A phenylalanine on a loop of the heme-degrading monooxygenase HmoA, from Cellvibrionaceae, is the landmark of this site. Aromatic side chains from a nanobody gather around it, while other binder residues meet a neighbouring strand and a helical face.

Target sequence: MIYVLVERHIADGMESTYEMAARKALKSAYQAEGFLSGETLRDLQRPNHHYLLSKWRSLHDWKRWYYSDERHEVMNQLNPTLADFEKITLLDKNPV

Starting nanobody: DVQLVESGGGLVQAGGSLRLSCAASGFTFSDYLMYWGRQAPGKGREWVSDINPDGSKTYYASSVKGRFTISRDNAKNTLYLQMNNLKPEDTALYYCVKEDEENYTITHVWGQGTQVTVSS

Backbone model:
């Protein structure tokens, strides 16, 4: 079981377009095998900095989704709304 | 050292074509997913296209689909972008981009860029 933290910087003036595309991307990920849960978060200091924290059954399941044609199709709509490429951090749960 | 050196940019009239090249060194080119990105004046860095390691799968931003073609020659360690029917909104600094996965973090390594200017 792993967590995936995605950091995104939304381009100025693209906020509503981003939200629509991000909703489609999350809906697609929700249907992927091994997806368990996800939530979107906003940086309290930088309003155009958003995070997606998702939980997956395994790294293998997440990588299968990450490199899938379905993910690339939804990212085609999302990427133009970003001011930079997203950063992705792969995390394990701290047992304590 | 990873090096990504773009070339082939220039000034072109709307409706014209350009072919960009990226010479890659310092890593096993054929093992990596590669991207083209661009940055227009006053805008962030935009994803344009990507291609999987063996070149069998290609993906495009909706703004360039049908006009741009990404390709790679793994024997020459070179990434290409054929740009057709260019528009003024395609004016940008174009970057070769390598996806990098290190220490459980996915980030990107960028070249210096090559300028494309499309006049109306």
């Amino acid at each position: 079981m792993i967590y995936v933290l995605v950091e995104r910087h939304i381009a100025d003036g693209m906020e509503s377009t981003y939200e629509m595309a991000a909703r489609k991307a999350l809906k697609s990920a929700y249907q992927a095998e091994g997806f368990l849960s996800g939530e979107t978060l906003r940086d309290l200091q930088r309003p155009n900095h958003h995070y997606l924290l998702s939980k997956w059954r395994s790294l293998h399941d997440w990588k299968r989704w990450y490199y899938s044609d379905e993910r690339h199709e939804v990212m085609n709509q999302l990427n133009p709304t970003l001011a930079d490429f997203e950063k992705i951090t792969l995390l394990d749960k701290n047992p304590v | 050292d990873v090096q990504l050196v773009e070339s082939g940019g220039g000034l072109v009239q709307a409706g014209g074509s350009l072919r960009l090249s990226c010479a890659a060194s310092g890593f096993t080119f054929s093992d990596y997913l590669m991207y083209w990105g661009r940055q227009a004046p006053g805008k962030g860095r935009e994803w344009v296209s990507d291609i999987n390691p063996d070149g069998s799968k290609t993906y495009y931003a909706s703004s360039v689909k049908g006009r741009f073609t990404i390709s790679r020659d793994n024997a020459k360690n070179t990434l290409y972008l054929q740009m057709n029917n260019l528009k003024p909104e395609d004016t940008a600094l174009y970057y070769c981009v390598k996806e990098d996965e290190e220490n459980y973090t996915i980030t990107h390594v960028w070249g210096q860029g090559t300028q494309v200017t499309v006049s109306s």

Every structure and outcome here is computed, and none is measured. Numbering runs sequentially along each chain and follows no antibody scheme. Each step makes one or two swaps in the reference, meaning the best binder so far.

## Step 1: position 35

What affinity change is expected from Y to F at position 35?

Prediction: None to speak of, so the reference stays. Either ring in this CDR1 position rests against the landmark, target F85, suggesting that the hydroxyl is dispensable. Binder R45 loses its salt bridge to target D84.

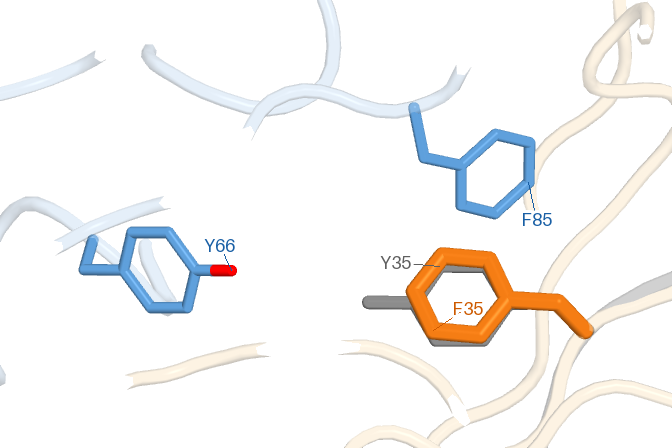
Y to F at position 35, with the old side chain gray, the new one orange, and target Y66 and F85 blue. Only one of the repeated predictions is pictured each time, with dashes for its possible hydrogen bonds; only those that persist from model to model count as bonds in the text.

## Step 2: position 33

What does L to E at position 33 mean for target engagement?

Prediction: Probably no change, and the swap is not kept. The CDR1 leucine has no lasting contact, whereas glutamate hydrogen-bonds to target H72. That bond brings no net gain, and binder R45 again loses its salt bridge.

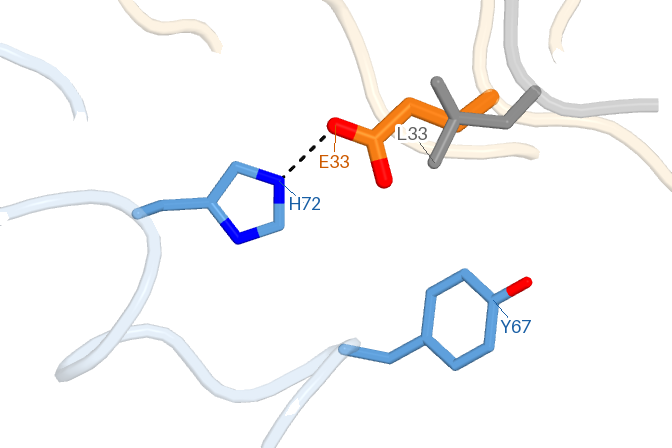
L to E at position 33, with target Y67 and H72.

## Step 3: positions 99 and 101

Do E to Y at position 99 and E to W at position 101 undermine what the reference does well?

Prediction: Yes, they undermine it. In CDR3, E99 hydrogen-bonds to target Y66 and Y67, and E101 forms a salt bridge with target K63. The variant cannot be placed reliably. Trading acids for bulky rings plausibly removes these pairings, but neither swap can be singled out.

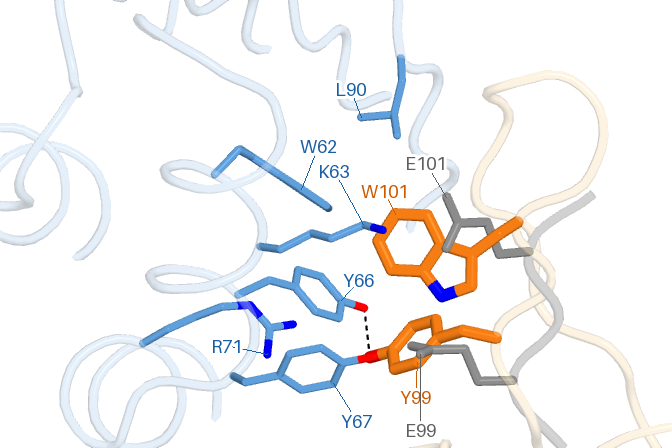
E to Y at position 99 and E to W at position 101, with target K63, Y66 and Y67.

## Step 4: position 104

Does Y to T at position 104 weaken or strengthen the binder's grip?

Prediction: It weakens it. Binder Y104 lies against target L90, and their backbones share a hydrogen bond. Threonine's placement is uncertain, but it is probably too small to cover the leucine as the ring does.

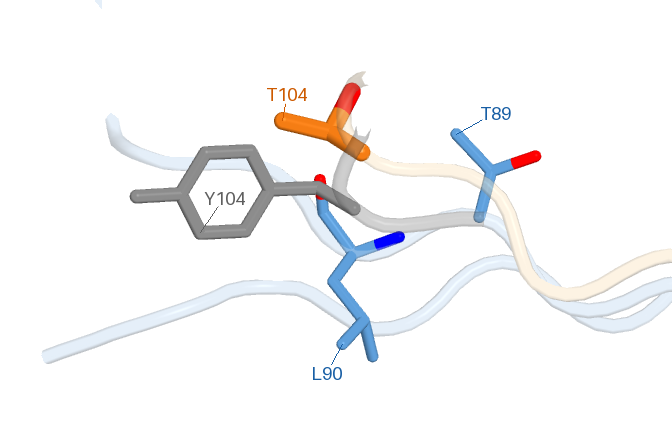
Y to T at position 104, with target T89 and L90.

## Step 5: positions 33 and 106

Do L to E at position 33 and I to W at position 106 make the binder less effective?

Prediction: Yes, less effective, with no dependable bound structure. Binder I106 nestles among target W62, Y66 and I88, pairing backbones with I88. Since the swap at 33 is neutral alone, crowding by tryptophan is the likelier cause.

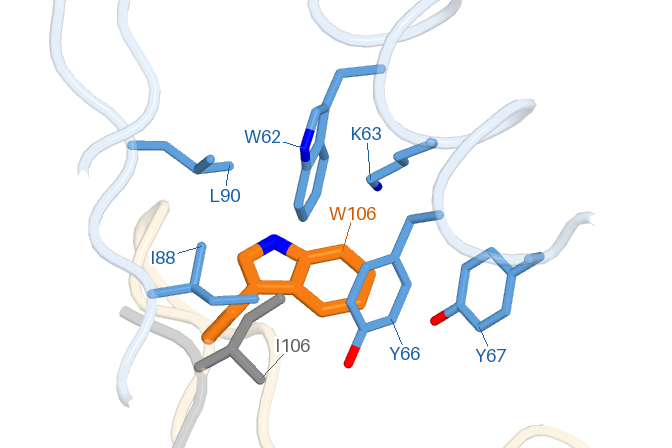
I to W at position 106, with target W62, Y66 and I88.

## Step 6: positions 35 and 108

Do Y to W at position 35 and H to Y at position 108 bring stronger binding?

Prediction: No, binding weakens. Both original residues touch target F85, and the new contacts are unresolved. Enlarging both rings may overfill the space around it, though their separate effects are unknown.

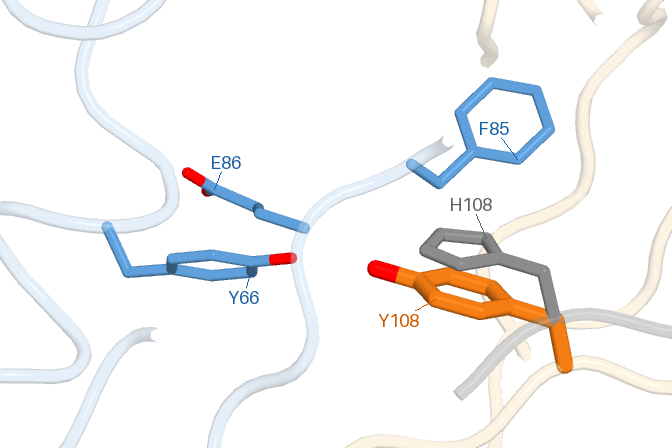
H to Y at position 108, with target Y66, F85 and E86.

## Step 7: position 101

How is affinity expected to change with E to R at position 101?

Prediction: It decreases. Glutamate pairs with the positive charge of target K63, which arginine would presumably repel. The model gives no trustworthy arrangement to confirm this.

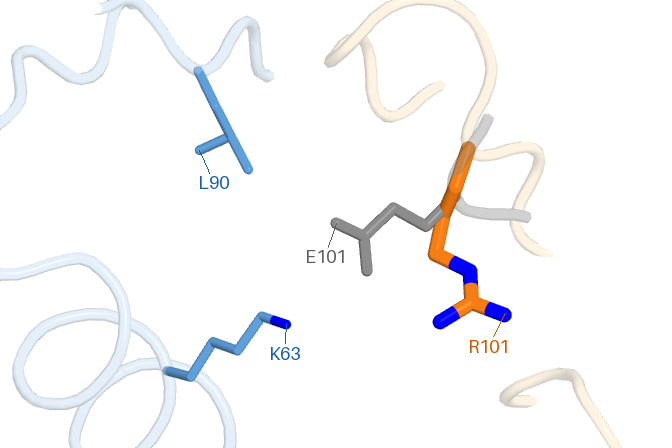
E to R at position 101, with target K63 and L90.

## Step 8: position 101

What follows for target engagement from E to I at position 101?

Prediction: Probably weaker engagement. Isoleucine's placement is unclear, but it cannot form the salt bridge to target K63. Losing the attraction seems costly even without adding repulsion.

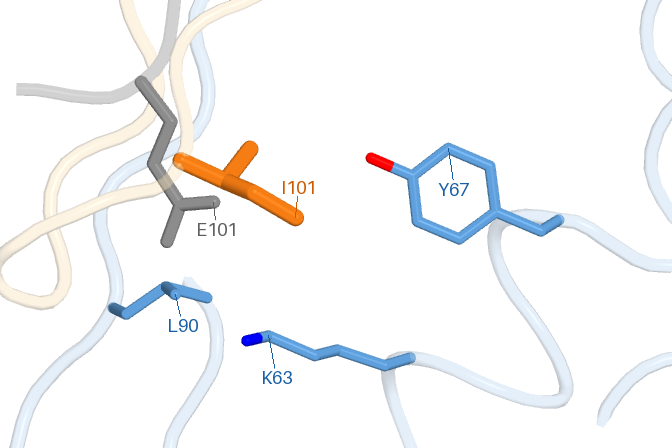
E to I at position 101, with target K63, Y67 and L90.

## Step 9: position 108

Does H to W at position 108 undermine the reference's hold on the target?

Prediction: No, it keeps pace, without replacing the reference. Tryptophan preserves histidine's contact with target F85 and adds a hydrogen bond to the backbone of target E86. A larger ring apparently fits here but offers no net advantage.

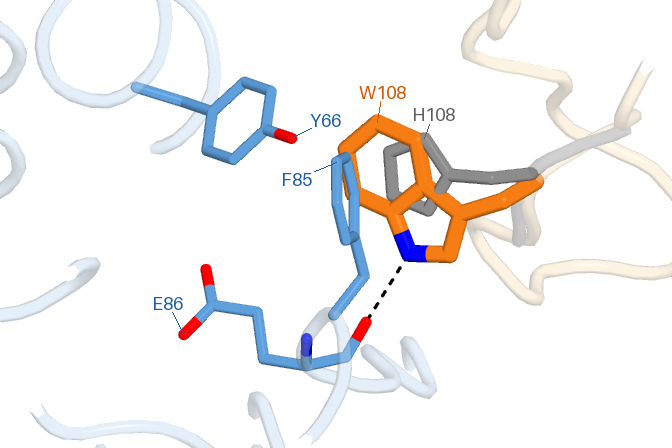
H to W at position 108, with target F85 and E86.

## Step 10: positions 50 and 106

Do D to T at position 50 and I to P at position 106 loosen or tighten the grip?

Prediction: They loosen it greatly, leaving the binding geometry in doubt. Binder D50, in CDR2, hydrogen-bonds to target H72, which threonine may not manage. Proline lacks an amide hydrogen and could disrupt the backbone pairing with target I88. Either swap, or both, may be responsible.

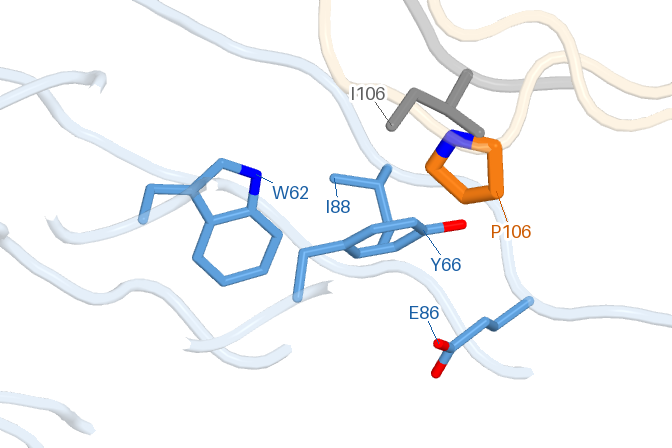
I to P at position 106, with target W62, Y66 and I88.

## Step 11: position 108

Does H to G at position 108 render the binder less effective?

Prediction: Yes, less effective. Glycine removes the ring that meets target F85 and makes the backbone more flexible. Either effect could matter, and the modelled complex is too uncertain to separate them.

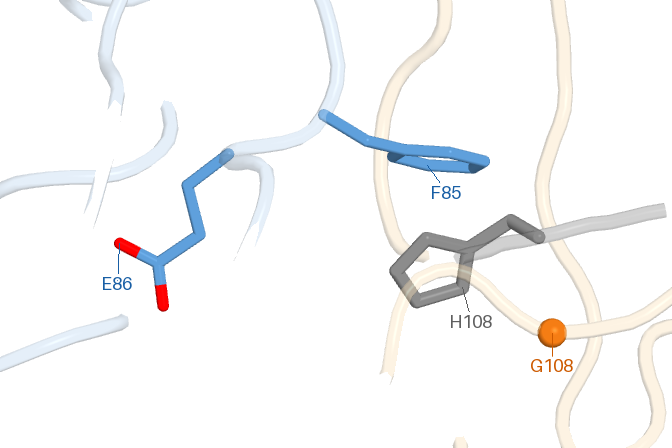
H to G at position 108, with target F85 and E86.

## Step 12: positions 58 and 105

Do T to I at position 58 and T to V at position 105 give stronger binding than the reference?

Prediction: Yes, stronger binding results, and both swaps enter the new reference. Position 58, in CDR2, has no steady target contact before or after. At 105, valine leans on target K87 as threonine does, perhaps better suiting the lysine's hydrocarbon stem. Binder R45 loses its salt bridge. These contacts do not clearly explain the gain or assign it to either swap.

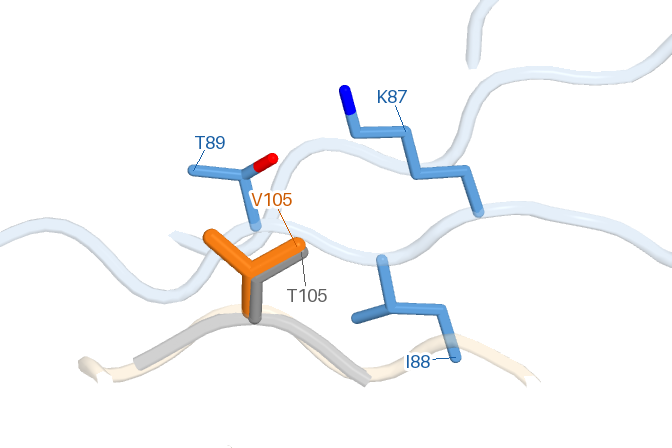
T to V at position 105, with target K87, I88 and T89.

## Step 13: position 33

What is the expected affinity change for L to Y at position 33?

Prediction: An increase, and this variant becomes the reference. Where leucine has no stable partner, tyrosine reaches target Y67, and the bridge from binder R45 to target D84 returns. Given glutamate's neutral result, aromatic packing appears more useful here than a hydrogen bond to target H72.

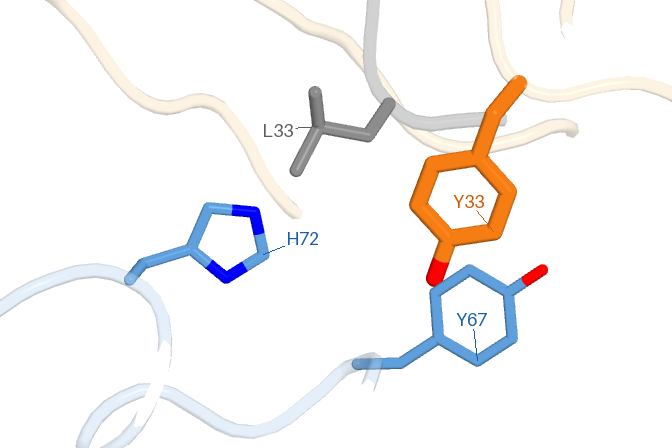
L to Y at position 33, with target Y67 and H72.

## Step 14: positions 101 and 107

How do E to D at position 101 and T to W at position 107 affect engagement?

Prediction: Probably much weaker engagement, with no reliable picture of the complex. Aspartate keeps the charge but may fall short of target K63. In the reference, T107 sits against target K87, where tryptophan may be too bulky. Neither swap is tested alone.

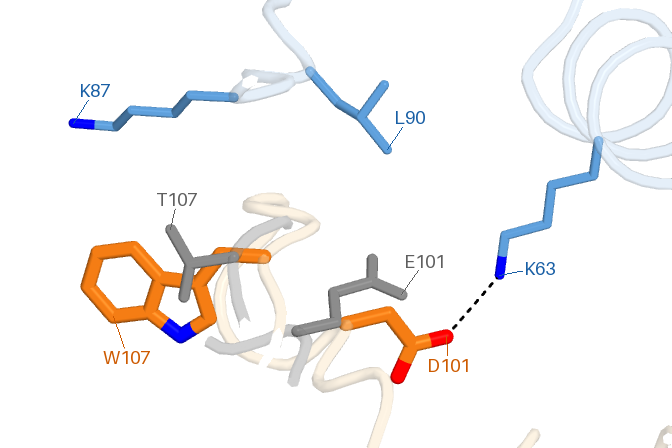
E to D at position 101 and T to W at position 107, with target K63 and K87.

## Step 15: positions 59 and 106

Do Y to S at position 59 and I to L at position 106 undermine the reference's strengths?

Prediction: Yes, severely. Binder Y59, in CDR2, hydrogen-bonds to target D69 and lies against both D69 and H72. Binder I106 now touches target W62 and still pairs with target I88. Serine's short reach or leucine's different branching could be at fault, but the new contacts cannot be established.

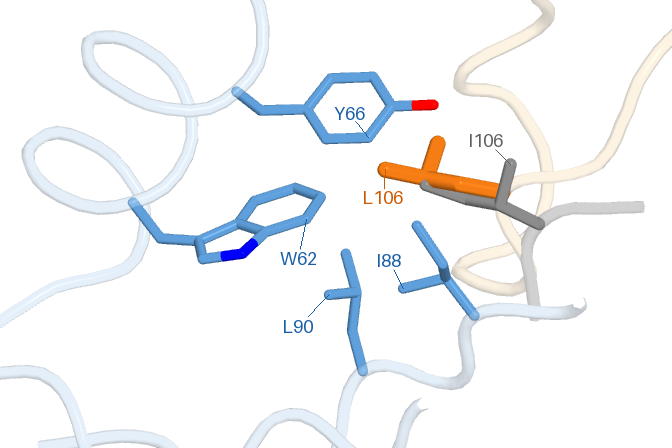
I to L at position 106, with target W62, Y66 and I88.

## Step 16: position 101

Does E to L at position 101 weaken or strengthen the grip?

Prediction: It weakens it sharply. Leucine is similar in size to glutamate but offers target K63 no charge. Although its placement is doubtful, the result again points to the salt bridge.

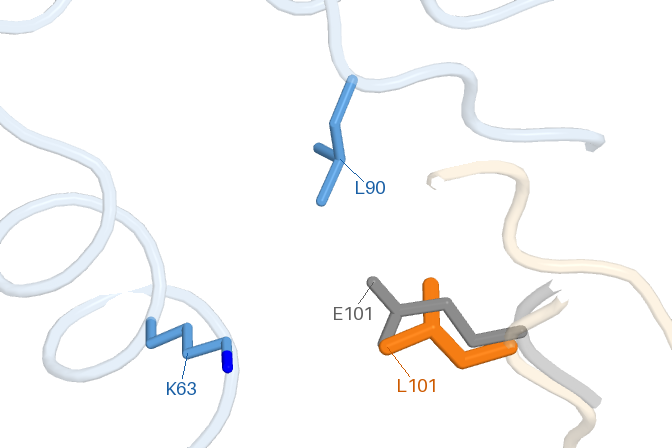
E to L at position 101, with target K63 and L90.

## Step 17: position 59

Does Y to Q at position 59 make the binder less effective?

Prediction: Yes, far less effective. Glutamine still touches target H72 but loses both the hydrogen bond and the packing with target D69. Binder E99 also stops packing against target Y67. Tyrosine seems to supply a reach and a broad surface that glutamine lacks.

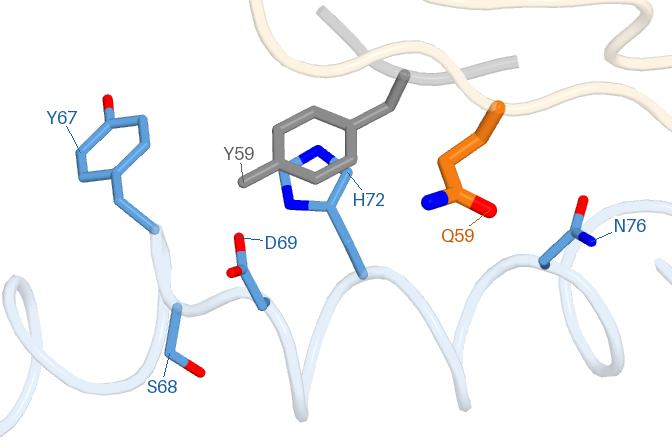
Y to Q at position 59, with target Y67, D69 and H72.

## What this target wants

The best design is the reference from step 13: DVQLVESGGGLVQAGGSLRLSCAASGFTFSDYYMYWGRQAPGKGREWVSDINPDGSKIYYASSVKGRFTISRDNAKNTLYLQMNNLKPEDTALYYCVKEDEENYVITHVWGQGTQVTVSS

It carries L to Y at position 33, T to I at position 58 and T to V at position 105. Its predicted binding is far better than that of the start, with moderate confidence in the modelled interface.

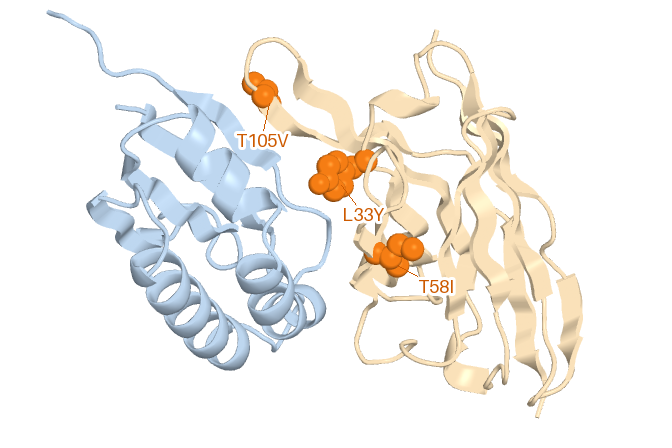
The final complex, with the target pale blue, the binder pale orange and the side chains that differ from the start as orange spheres.

Around target F85, the predictions favor aromatic residues: binder Y35, W47, H108 and W110. Phenylalanine at 35 and tryptophan at 108 are each tolerated.

On the helical face, they favor glutamate at 101 for target K63, tyrosine at 59 for target D69 and H72, and tyrosine at 33 for target Y67. Binder D50 and E99 add hydrogen bonds, though neither is varied alone.

Along the strand, they favor binder Y104 and I106, which combine backbone pairing with hydrophobic contact. Compact residues at 105 and 107 meet target K87, and valine at 105 is supported only together with isoleucine at 58.

The predictions argue against removing the negative charge at 101 or the rings at 59, 104 and 108, and against enlarging 35 and 108 together. Replacing I106 also looks risky, although every such variant carries a second swap.